Designing a minibinder for a Bacillota ribosome-associated protein

How does a small protein grip a surface made largely of loops, where a few nonpolar side chains lie among glycines, glutamines and charges of both signs? Covering nonpolar groups is generally favorable, but every polar group taken out of water needs a new partner. That is the problem at this site on a ribosome-associated protein from Bacillota.

The target sequence, which may be one domain of the protein: MKVSETQVSITTEYIKLEALLKHAGISETGGQAKTMIQGGEVQVNGEVCLQRGKKIRPGDSIMVAGRKYVVR

The starting design, a minibinder of 94 residues: DDDPVRPVEEIDLKEIQEEMLGDRFLLRVRLYRDDEEDKYTLLFVIKDRDGNVVRVRRKEVSLSLSREEIVRIARRMARRVVREFLRVLEEARR

Modelled complex:
């Protein structure tokens, strides 16, 4: 199965997962991002992540709603 | 990280994996502690052979439970999660 892949650029050393969802337009608010993450809807590098404050760095990828986002 | 939701351990339920999923899928069960909500959360994940997550379920349990009690709940819930997943697979095949 092929999964669409989107690249997301950051200008910092890392970004917290909650902030990344907002930055990439995946969620509109922090509350929506919190609900998605703590609900088990978000994978980081192939593993379900429940931690909103997970540090995401260039080279990491996330999966949400069947879409893959690669951070650069 | 200083997230209030913290990983505690992976719960080994290999017997359920072998009994119900064989080598077609992997079952991962992890225990987290949620300091904001004062509870444990059990996370049940089924992966296919390529490593793709194909099922996710969560179960909140009381901090007052012993590890033995948590494992018993995890085992019971894992069987339910796997059974439901297998029904979905059967339905999709026609």
């Amino acid at each position: 199965m092929k999964v669409s892949e989107t690249q997301v650029s950051i200008t910092t050393e890392y970004i917290k997962l909650e902030a990344l969802l907002k930055h990439a337009g995946i969620s509109e608010t922090g509350g929506q991002a919190k609900t998605m993450i703590q609900g088990g809807e978000v994978q980081v590098n192939g593993e379900v992540c429940l931690q909103r404050g997970k540090k995401i760095r260039p080279g990491d990828s996330i999966m949400v709603a069947g879409r893959k986002y690669v951070v650069r | 990280d200083d997230d209030p939701v913290r990983p505690v351990e992976e719960i080994d339920l290999k017997e359920i994996q072998e009994e119900m999923l064989g080598d077609r899928f992997l079952l991962r069960v992890r225990l987290y502690r949620d300091d904001e909500e004062d509870k444990y959360t059990l996370l049940f994940v089924i992966k296919d052979r390529d490593g793709n997550v194909v099922r996710v379920r969560r179960k909140e349990v009381s901090l007052s439970l012993s590890r033995e009690e948590i494992v018993r709940i995890a085992r019971r819930m894992a069987r339910r999660v796997v059974r439901e997943f297998l029904r979905v697979l059967e339905e999709a095949r026609r």

All structures and outcomes here are computed rather than measured, and each effect on binding reflects how a prediction rates the interface. Each trial makes substitutions in the best design so far and is compared with it. Substitutions carry forward only where stated.

1. What do R30->L and L43->E do to the starting design? The binder's R30, on strand 2, forms a salt bridge with target E47, while L43, on strand 3, rests against target V48 and L50. The variant ranks far worse, and no reliable binding arrangement is predicted. Removing a charge pair and putting a carboxylate against nonpolar side chains could both be costly, but their effects cannot be separated.

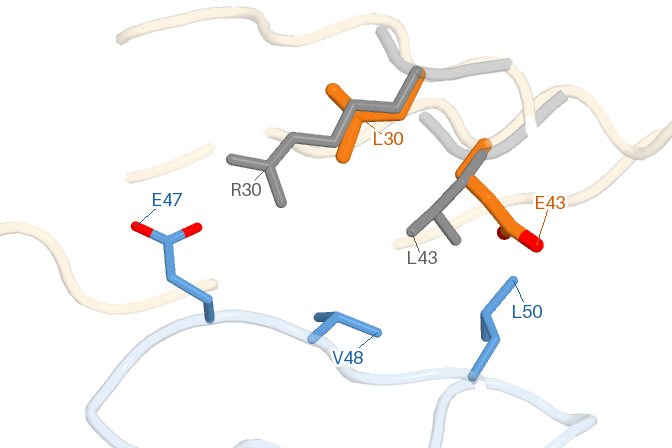
Binder substitutions L43->E and R30->L are laid onto the earlier design's pose, with old side chains gray, new ones orange, and target E47, V48 and L50 blue. Here and below, any dashes link polar atoms that lie close in one sampled model; the text goes by what most predictions agree on, which may be fewer bonds.

2. How does the design respond to R28->V with M77->Q? The binder's R28, on strand 2, pairs with target E47, and M77, in helix 2, has no lasting contact with the target. This version ranks better and becomes the best design so far, so both substitutions carry forward. Neither new residue steadily touches the target. The R28 salt bridge appears dispensable, perhaps because binder R30 and K47 also reach E47, but the contacts do not explain the gain or say which substitution supplies it.

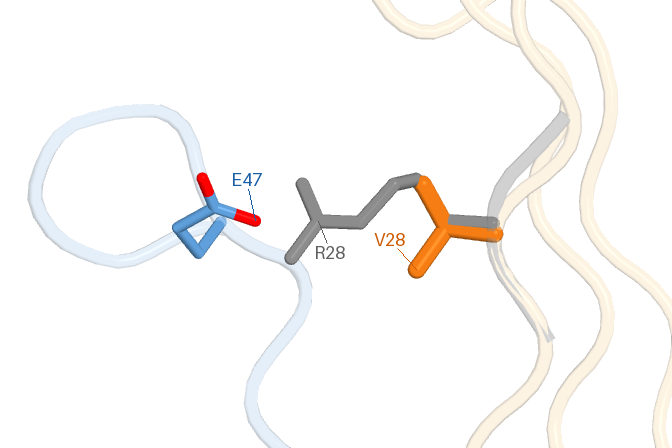
The binder's R28->V is shown with target E47.

3. What happens with D1->F and V45->R? At the binder's N-terminus, D1 only brushes target G53, K54 and K55, while V45, on strand 3, sits against target V48. The result scores far below the best design so far and cannot be placed on the target with confidence. Arginine is the likelier cause, since it brings length and charge to a compact nonpolar contact, though the phenylalanine may contribute.

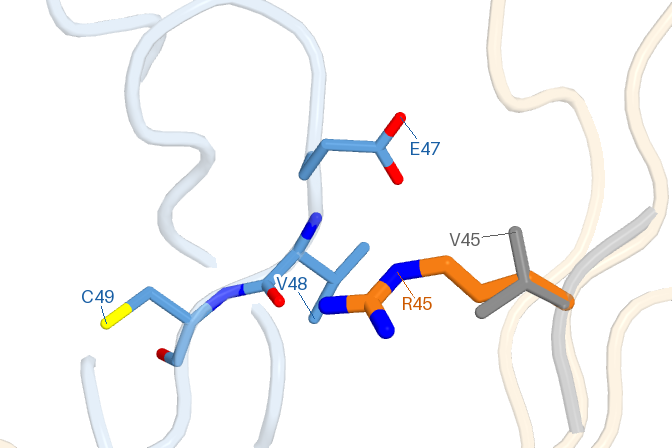
The binder's V45->R is laid onto the earlier design's pose beside target E47, V48 and C49.

4. Where do D2->E and L43->A leave the design? Binder loop residue D2 has no regular partner on the target, whereas L43 covers target V48 and L50. The pair ranks far lower, and the modelled complex is uncertain. Since the first substitution keeps its charge, suspicion falls on alanine, which is probably too short to cover the nonpolar patch.

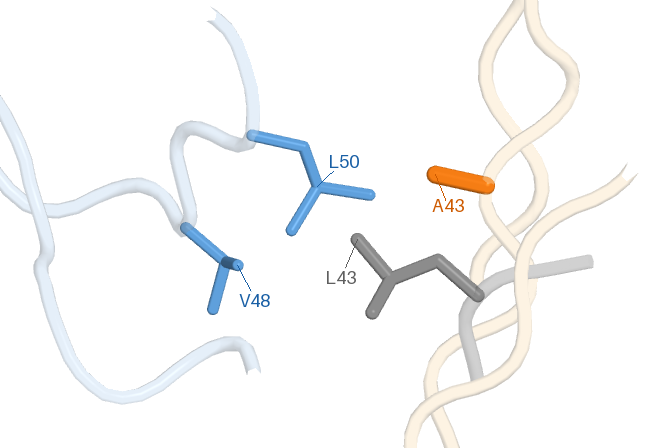
The binder's L43->A is shown with target V48 and L50.

5. What about L43->V alone? The binder's leucine spans target V48 and L50, and valine is also branched and nonpolar. The variant ranks worse. V43 still meets L50 but no longer reaches V48, which suggests that this position needs leucine's length as well as its hydrophobicity. That reading also fits the alanine and glutamate variants.

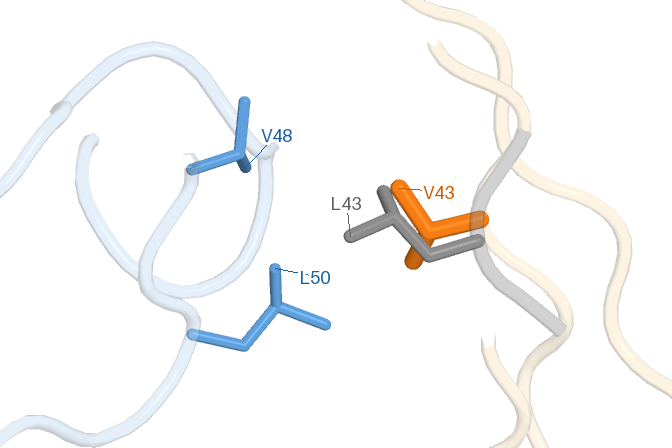
The binder's L43->V appears beside target V48 and L50.

6. How do L63->E and R87->E fare? Neither the binder's L63, in a loop, nor its R87, in helix 2, keeps a contact with the target. The design scores below the best so far. The glutamates make no steady contact either, so the interface offers no direct explanation. An effect on the binder's fold or net charge is possible.

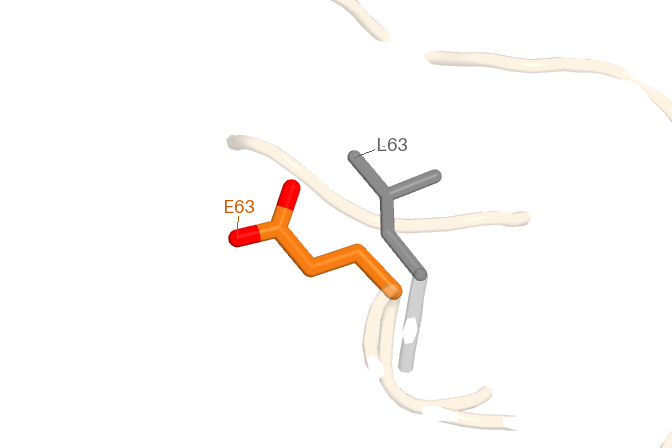
The binder's L63->E is shown, with no target residue near enough to draw.

7. What comes of Y32->K together with K47->W? The binder's Y32, on strand 2, lies against target L50, and K47, on strand 3, forms a salt bridge with target E47. The variant ranks far worse, with no dependable pose. Lysine is probably a poor replacement for a ring beside leucine, and tryptophan cannot complement a negative charge. Either loss could matter.

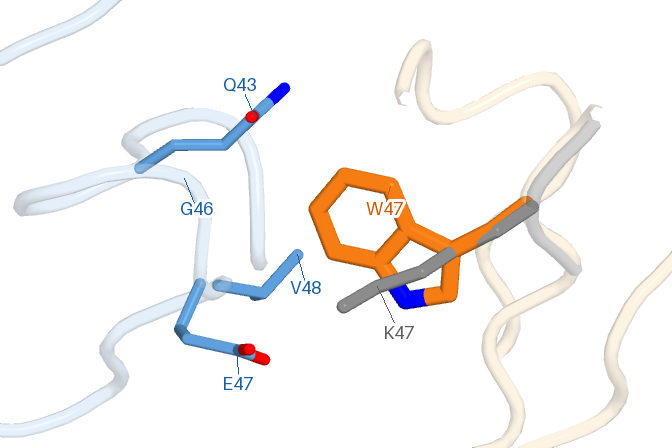
The binder's K47->W is laid onto the earlier design's pose near target Q43, G46, E47 and V48.

8. And if D1->F is paired with K47->H? Binder D1 grazes target G53, K54 and K55, and binder K47 pairs with target E47. This combination ranks lower, and its placement is too uncertain to read contacts from. Histidine is shorter than lysine and mostly uncharged at neutral pH, so a lost salt bridge is plausible, although D1->F cannot be ruled out.

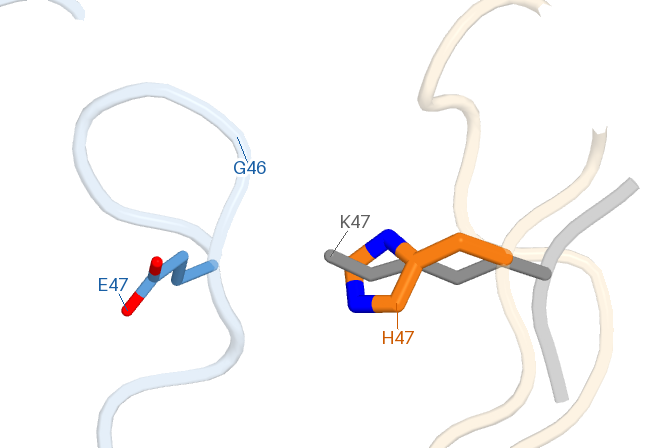
The binder's K47->H is shown with target G46 and E47.

9. What is the effect of R30->Y and E36->Q? The binder's R30 makes a salt bridge to target E47, and its loop residue E36 makes one to target R52. The design scores far below the best so far, and no convincing complex emerges. Both replacements can form hydrogen bonds but are neutral, hinting that charge matters at one or both positions.

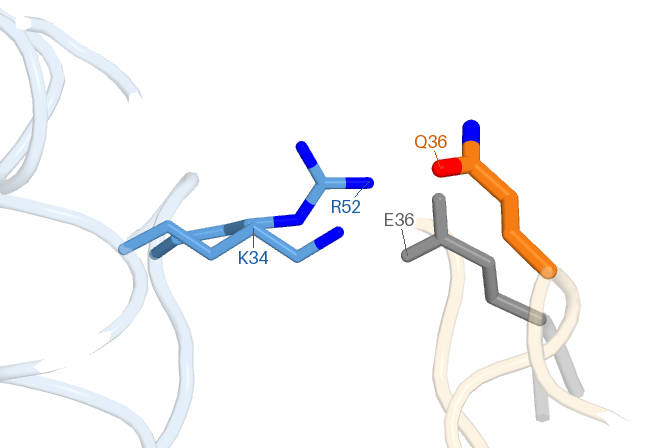
The binder's E36->Q appears with target K34 and R52.

10. How does E36->A with V56->F turn out? Binder E36 pairs with target R52, and V56, on strand 4, lies against target G40. The variant ranks far worse and has no trustworthy docking position. Alanine gives up the charge, and phenylalanine may be too large so close to the target backbone. The share of each is unknown.

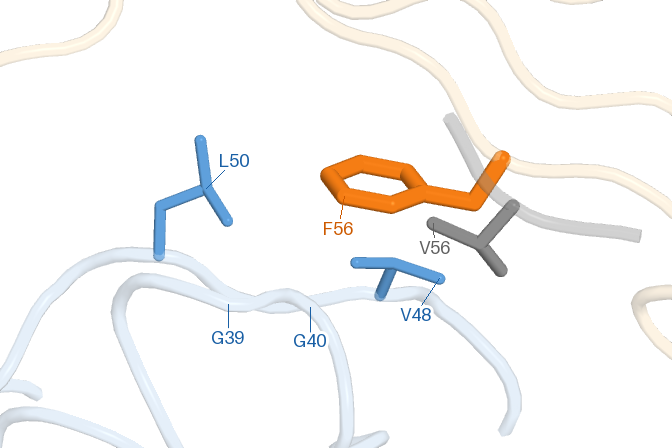
The binder's V56->F is shown near target G39, G40, V48 and L50.

11. What does D3->T change? D3, in the binder's N-terminal loop, leans on target Q51 and hydrogen bonds to the backbone of target R52 and G53. The substitution ranks lower. T3 keeps the Q51 contact and the G53 bond but loses the bond to R52, while binder D2 gains a salt bridge with target K16. A carboxylate probably suits this stretch of backbone better than a hydroxyl, and the new charge pair does not appear to compensate.

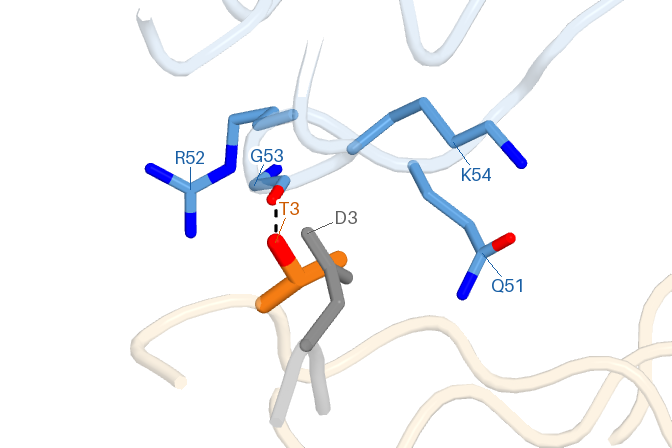
The binder's D3->T is shown with target Q51, R52, G53 and K54.

12. What follows from R58->V? On binder strand 4, R58 touches target Q38 and G39 and hydrogen bonds to the Q38 backbone. The variant ranks far better and is carried forward as the best design so far. V58 touches only G39, but binder V56 now also reaches target V48. A short side chain may let the strand settle closer, and that fit seems to outweigh a hydrogen bond from a long, flexible arginine.

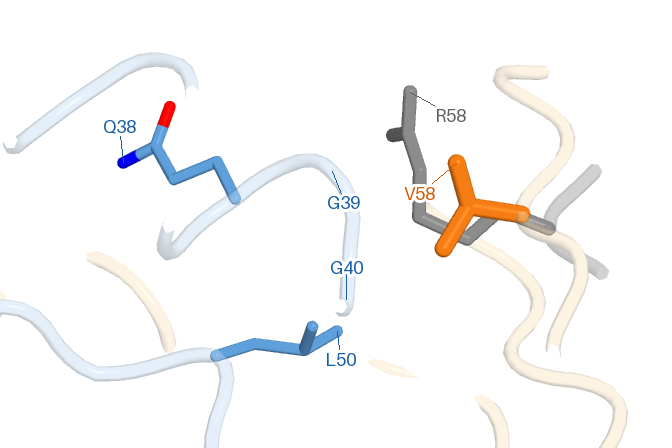
The binder's R58->V appears with target Q38, G39, G40 and L50.

13. How does the updated design take D3->Y? Binder D3 still contacts target Q51 and bonds to the backbone of R52 and G53. The variant scores below the best design so far. Y3 lies against target Q51, G53 and K54, and binder V5 picks up target Q38, but position 3 loses its backbone hydrogen bonds. Broader packing apparently does not replace them.

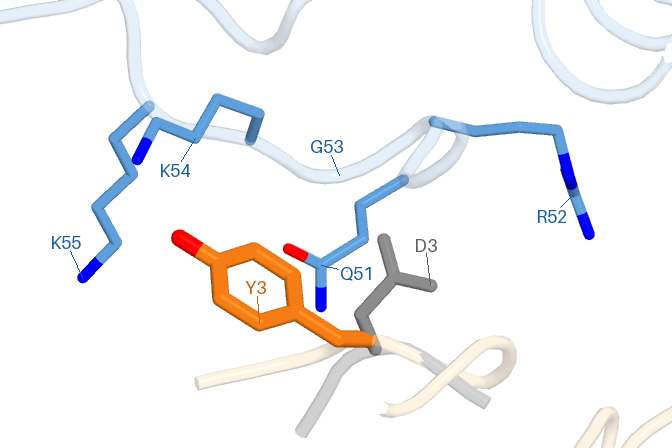
The binder's D3->Y is shown along target Q51 through K55.

14. What does E60->P do in strand 4? The binder's E60 has no consistent contact with the target. The design ranks about the same, and the substitution is not kept. P60 likewise has no steady partner, although binder V5 gains a contact with target L50. Proline often disrupts strands, but this position seems to tolerate it.

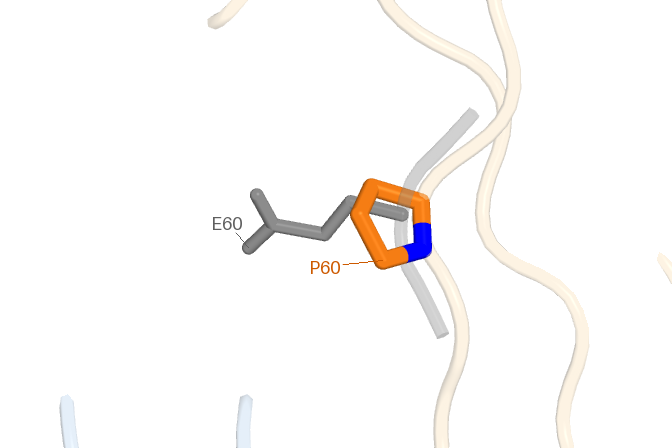
The binder's E60->P is shown, with no target residue close enough to include.

15. Where does D3->M with V45->M rank? Binder D3 touches target Q51 and holds the backbone of R52 and G53, while binder V45 meets target V48. The pair ranks far lower. M3 rests on target Q51 and K54 without the hydrogen bonds, and M45 still meets V48. Elsewhere, binder V56 loses V48, and binder E36 loses a salt bridge it has been making with target K34. The longer side chain at 45 may shift the sheet, adding to the loss at position 3, but neither effect is isolated.

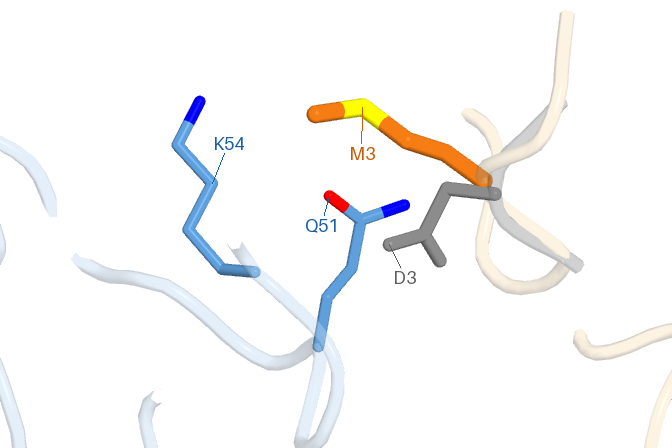
The binder's D3->M is shown with target Q51 and K54, with the old binder laid onto the new pose.

16. What happens with V56->Y alone? The binder's V56 sits against target G40 and V48. The variant ranks worse. Y56 keeps G40 and reaches target E41 but gives up V48. The ring probably cannot fit where valine does, a reading consistent with the earlier phenylalanine variant.

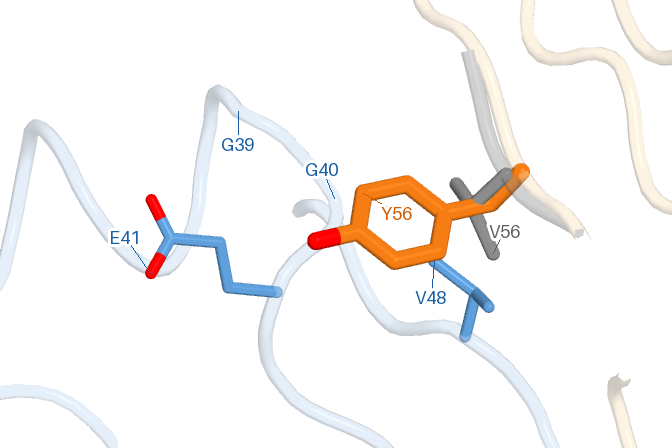
The binder's V56->Y appears beside target G39, G40, E41 and V48.

17. How does V53->Y compare? V53, in a binder loop, nestles against target Q43 and V48. The result scores far below the best design so far. Y53 keeps those partners, touches target E47, and hydrogen bonds to E47 and the V48 backbone. Binder D3 gains contacts with target G53 and the K54 backbone, and binder D34 pairs with target R52. However, binder V45 leaves V48, E36 loses target K34, and D3 loses the R52 backbone. The larger residue seems to make its contacts by displacing more useful ones.

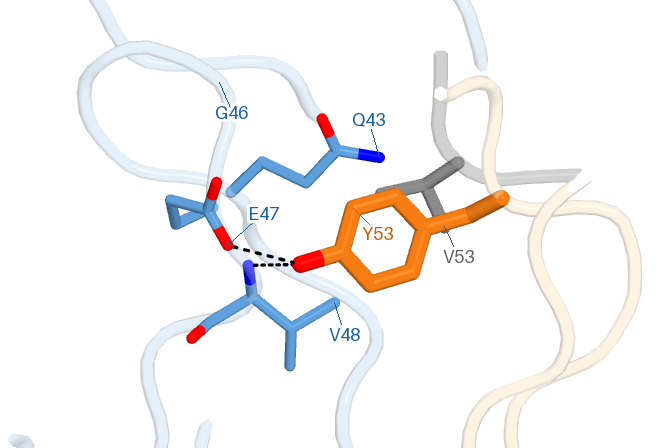
The binder's V53->Y is shown with target Q43, G46, E47 and V48.

18. What does D1->E bring? The binder's D1 makes only glancing contact with target G53 and K54. The variant scores about level with the best design so far and is not adopted. E1 instead skims target K16, suggesting that either acid contributes little at this chain end.

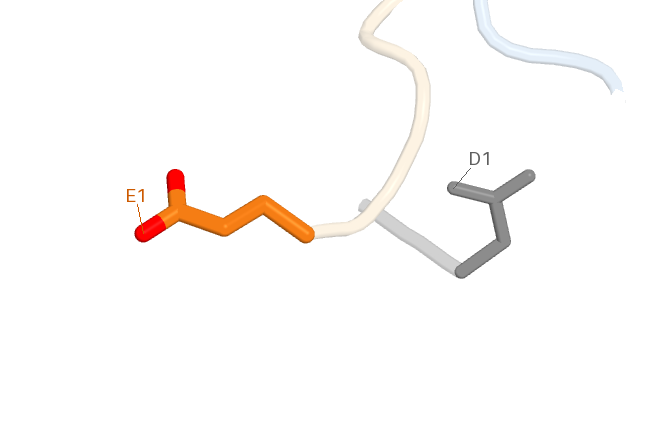
The binder's D1->E is shown with the old binder laid onto the new pose and no target residue near enough to draw.

19. What results from E36->Y and K47->N? Binder E36 forms salt bridges with target K34 and R52, as binder K47 does with target E47. The variant ranks far worse. Y36 merely rests on R52, N47 has no stable target contact, and binder V5 gains target L50. The lost charge pairs are the likely cause, in keeping with the other variants at these positions, though neither position is ever changed alone.

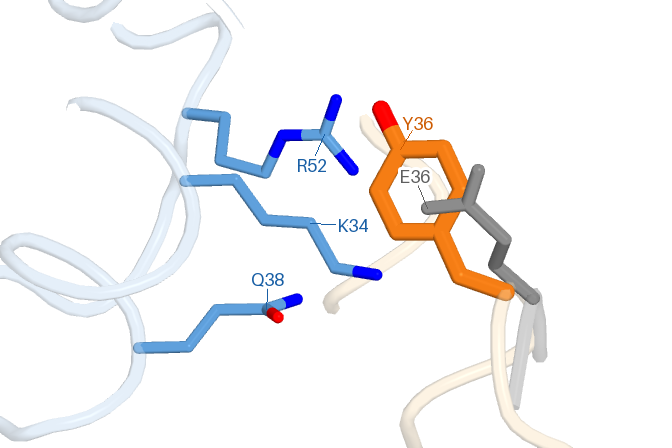
The binder's E36->Y appears with target K34, Q38 and R52.

The best design overall comes from trial 12 and carries R28->V, M77->Q and R58->V. It ranks far better than the start, and its interface is predicted with confidence.

Its sequence: DDDPVRPVEEIDLKEIQEEMLGDRFLLVVRLYRDDEEDKYTLLFVIKDRDGNVVRVRVKEVSLSLSREEIVRIARRQARRVVREFLRVLEEARR

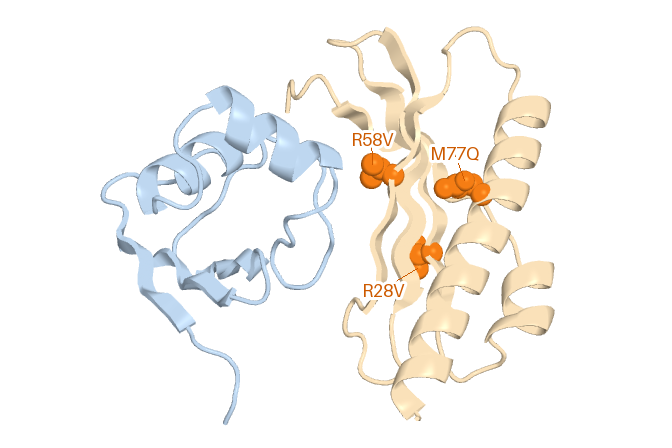
The whole final complex is shown with the target pale blue, the binder pale orange, and side chains that differ from the start as orange spheres.

What, then, does this target want from a binder? The predictions favor a closely fitted nonpolar surface over target V48 and L50, made from leucine at binder position 43, valines at 45, 53 and 56, and Y32 alongside. At binder position 58, facing target G39, they strongly prefer a compact valine to arginine.

Around that center, the favored design matches the target's polar groups. Binder D3 hydrogen bonds to the backbone of target R52 and G53, and binder V5 makes a backbone hydrogen bond with target Q51. Binder R30 and K47 offer positive charge to target E47, while binder E36 pairs with target K34 and R52, and binder E37 with K34. Support for these salt bridges is less direct, since R30, K47 and E36 change only in combination and E37 is untested.

The predictions argue against shortening L43, putting aromatic rings at 53 or 56, or replacing D3 with a side chain that gives up its backbone bonds. Charges at 43 or 45 and neutral residues at 30, 36 or 47 are probably also best avoided. For predicted binding at this site, a new contact is worth little if it unsettles the rest of the fit.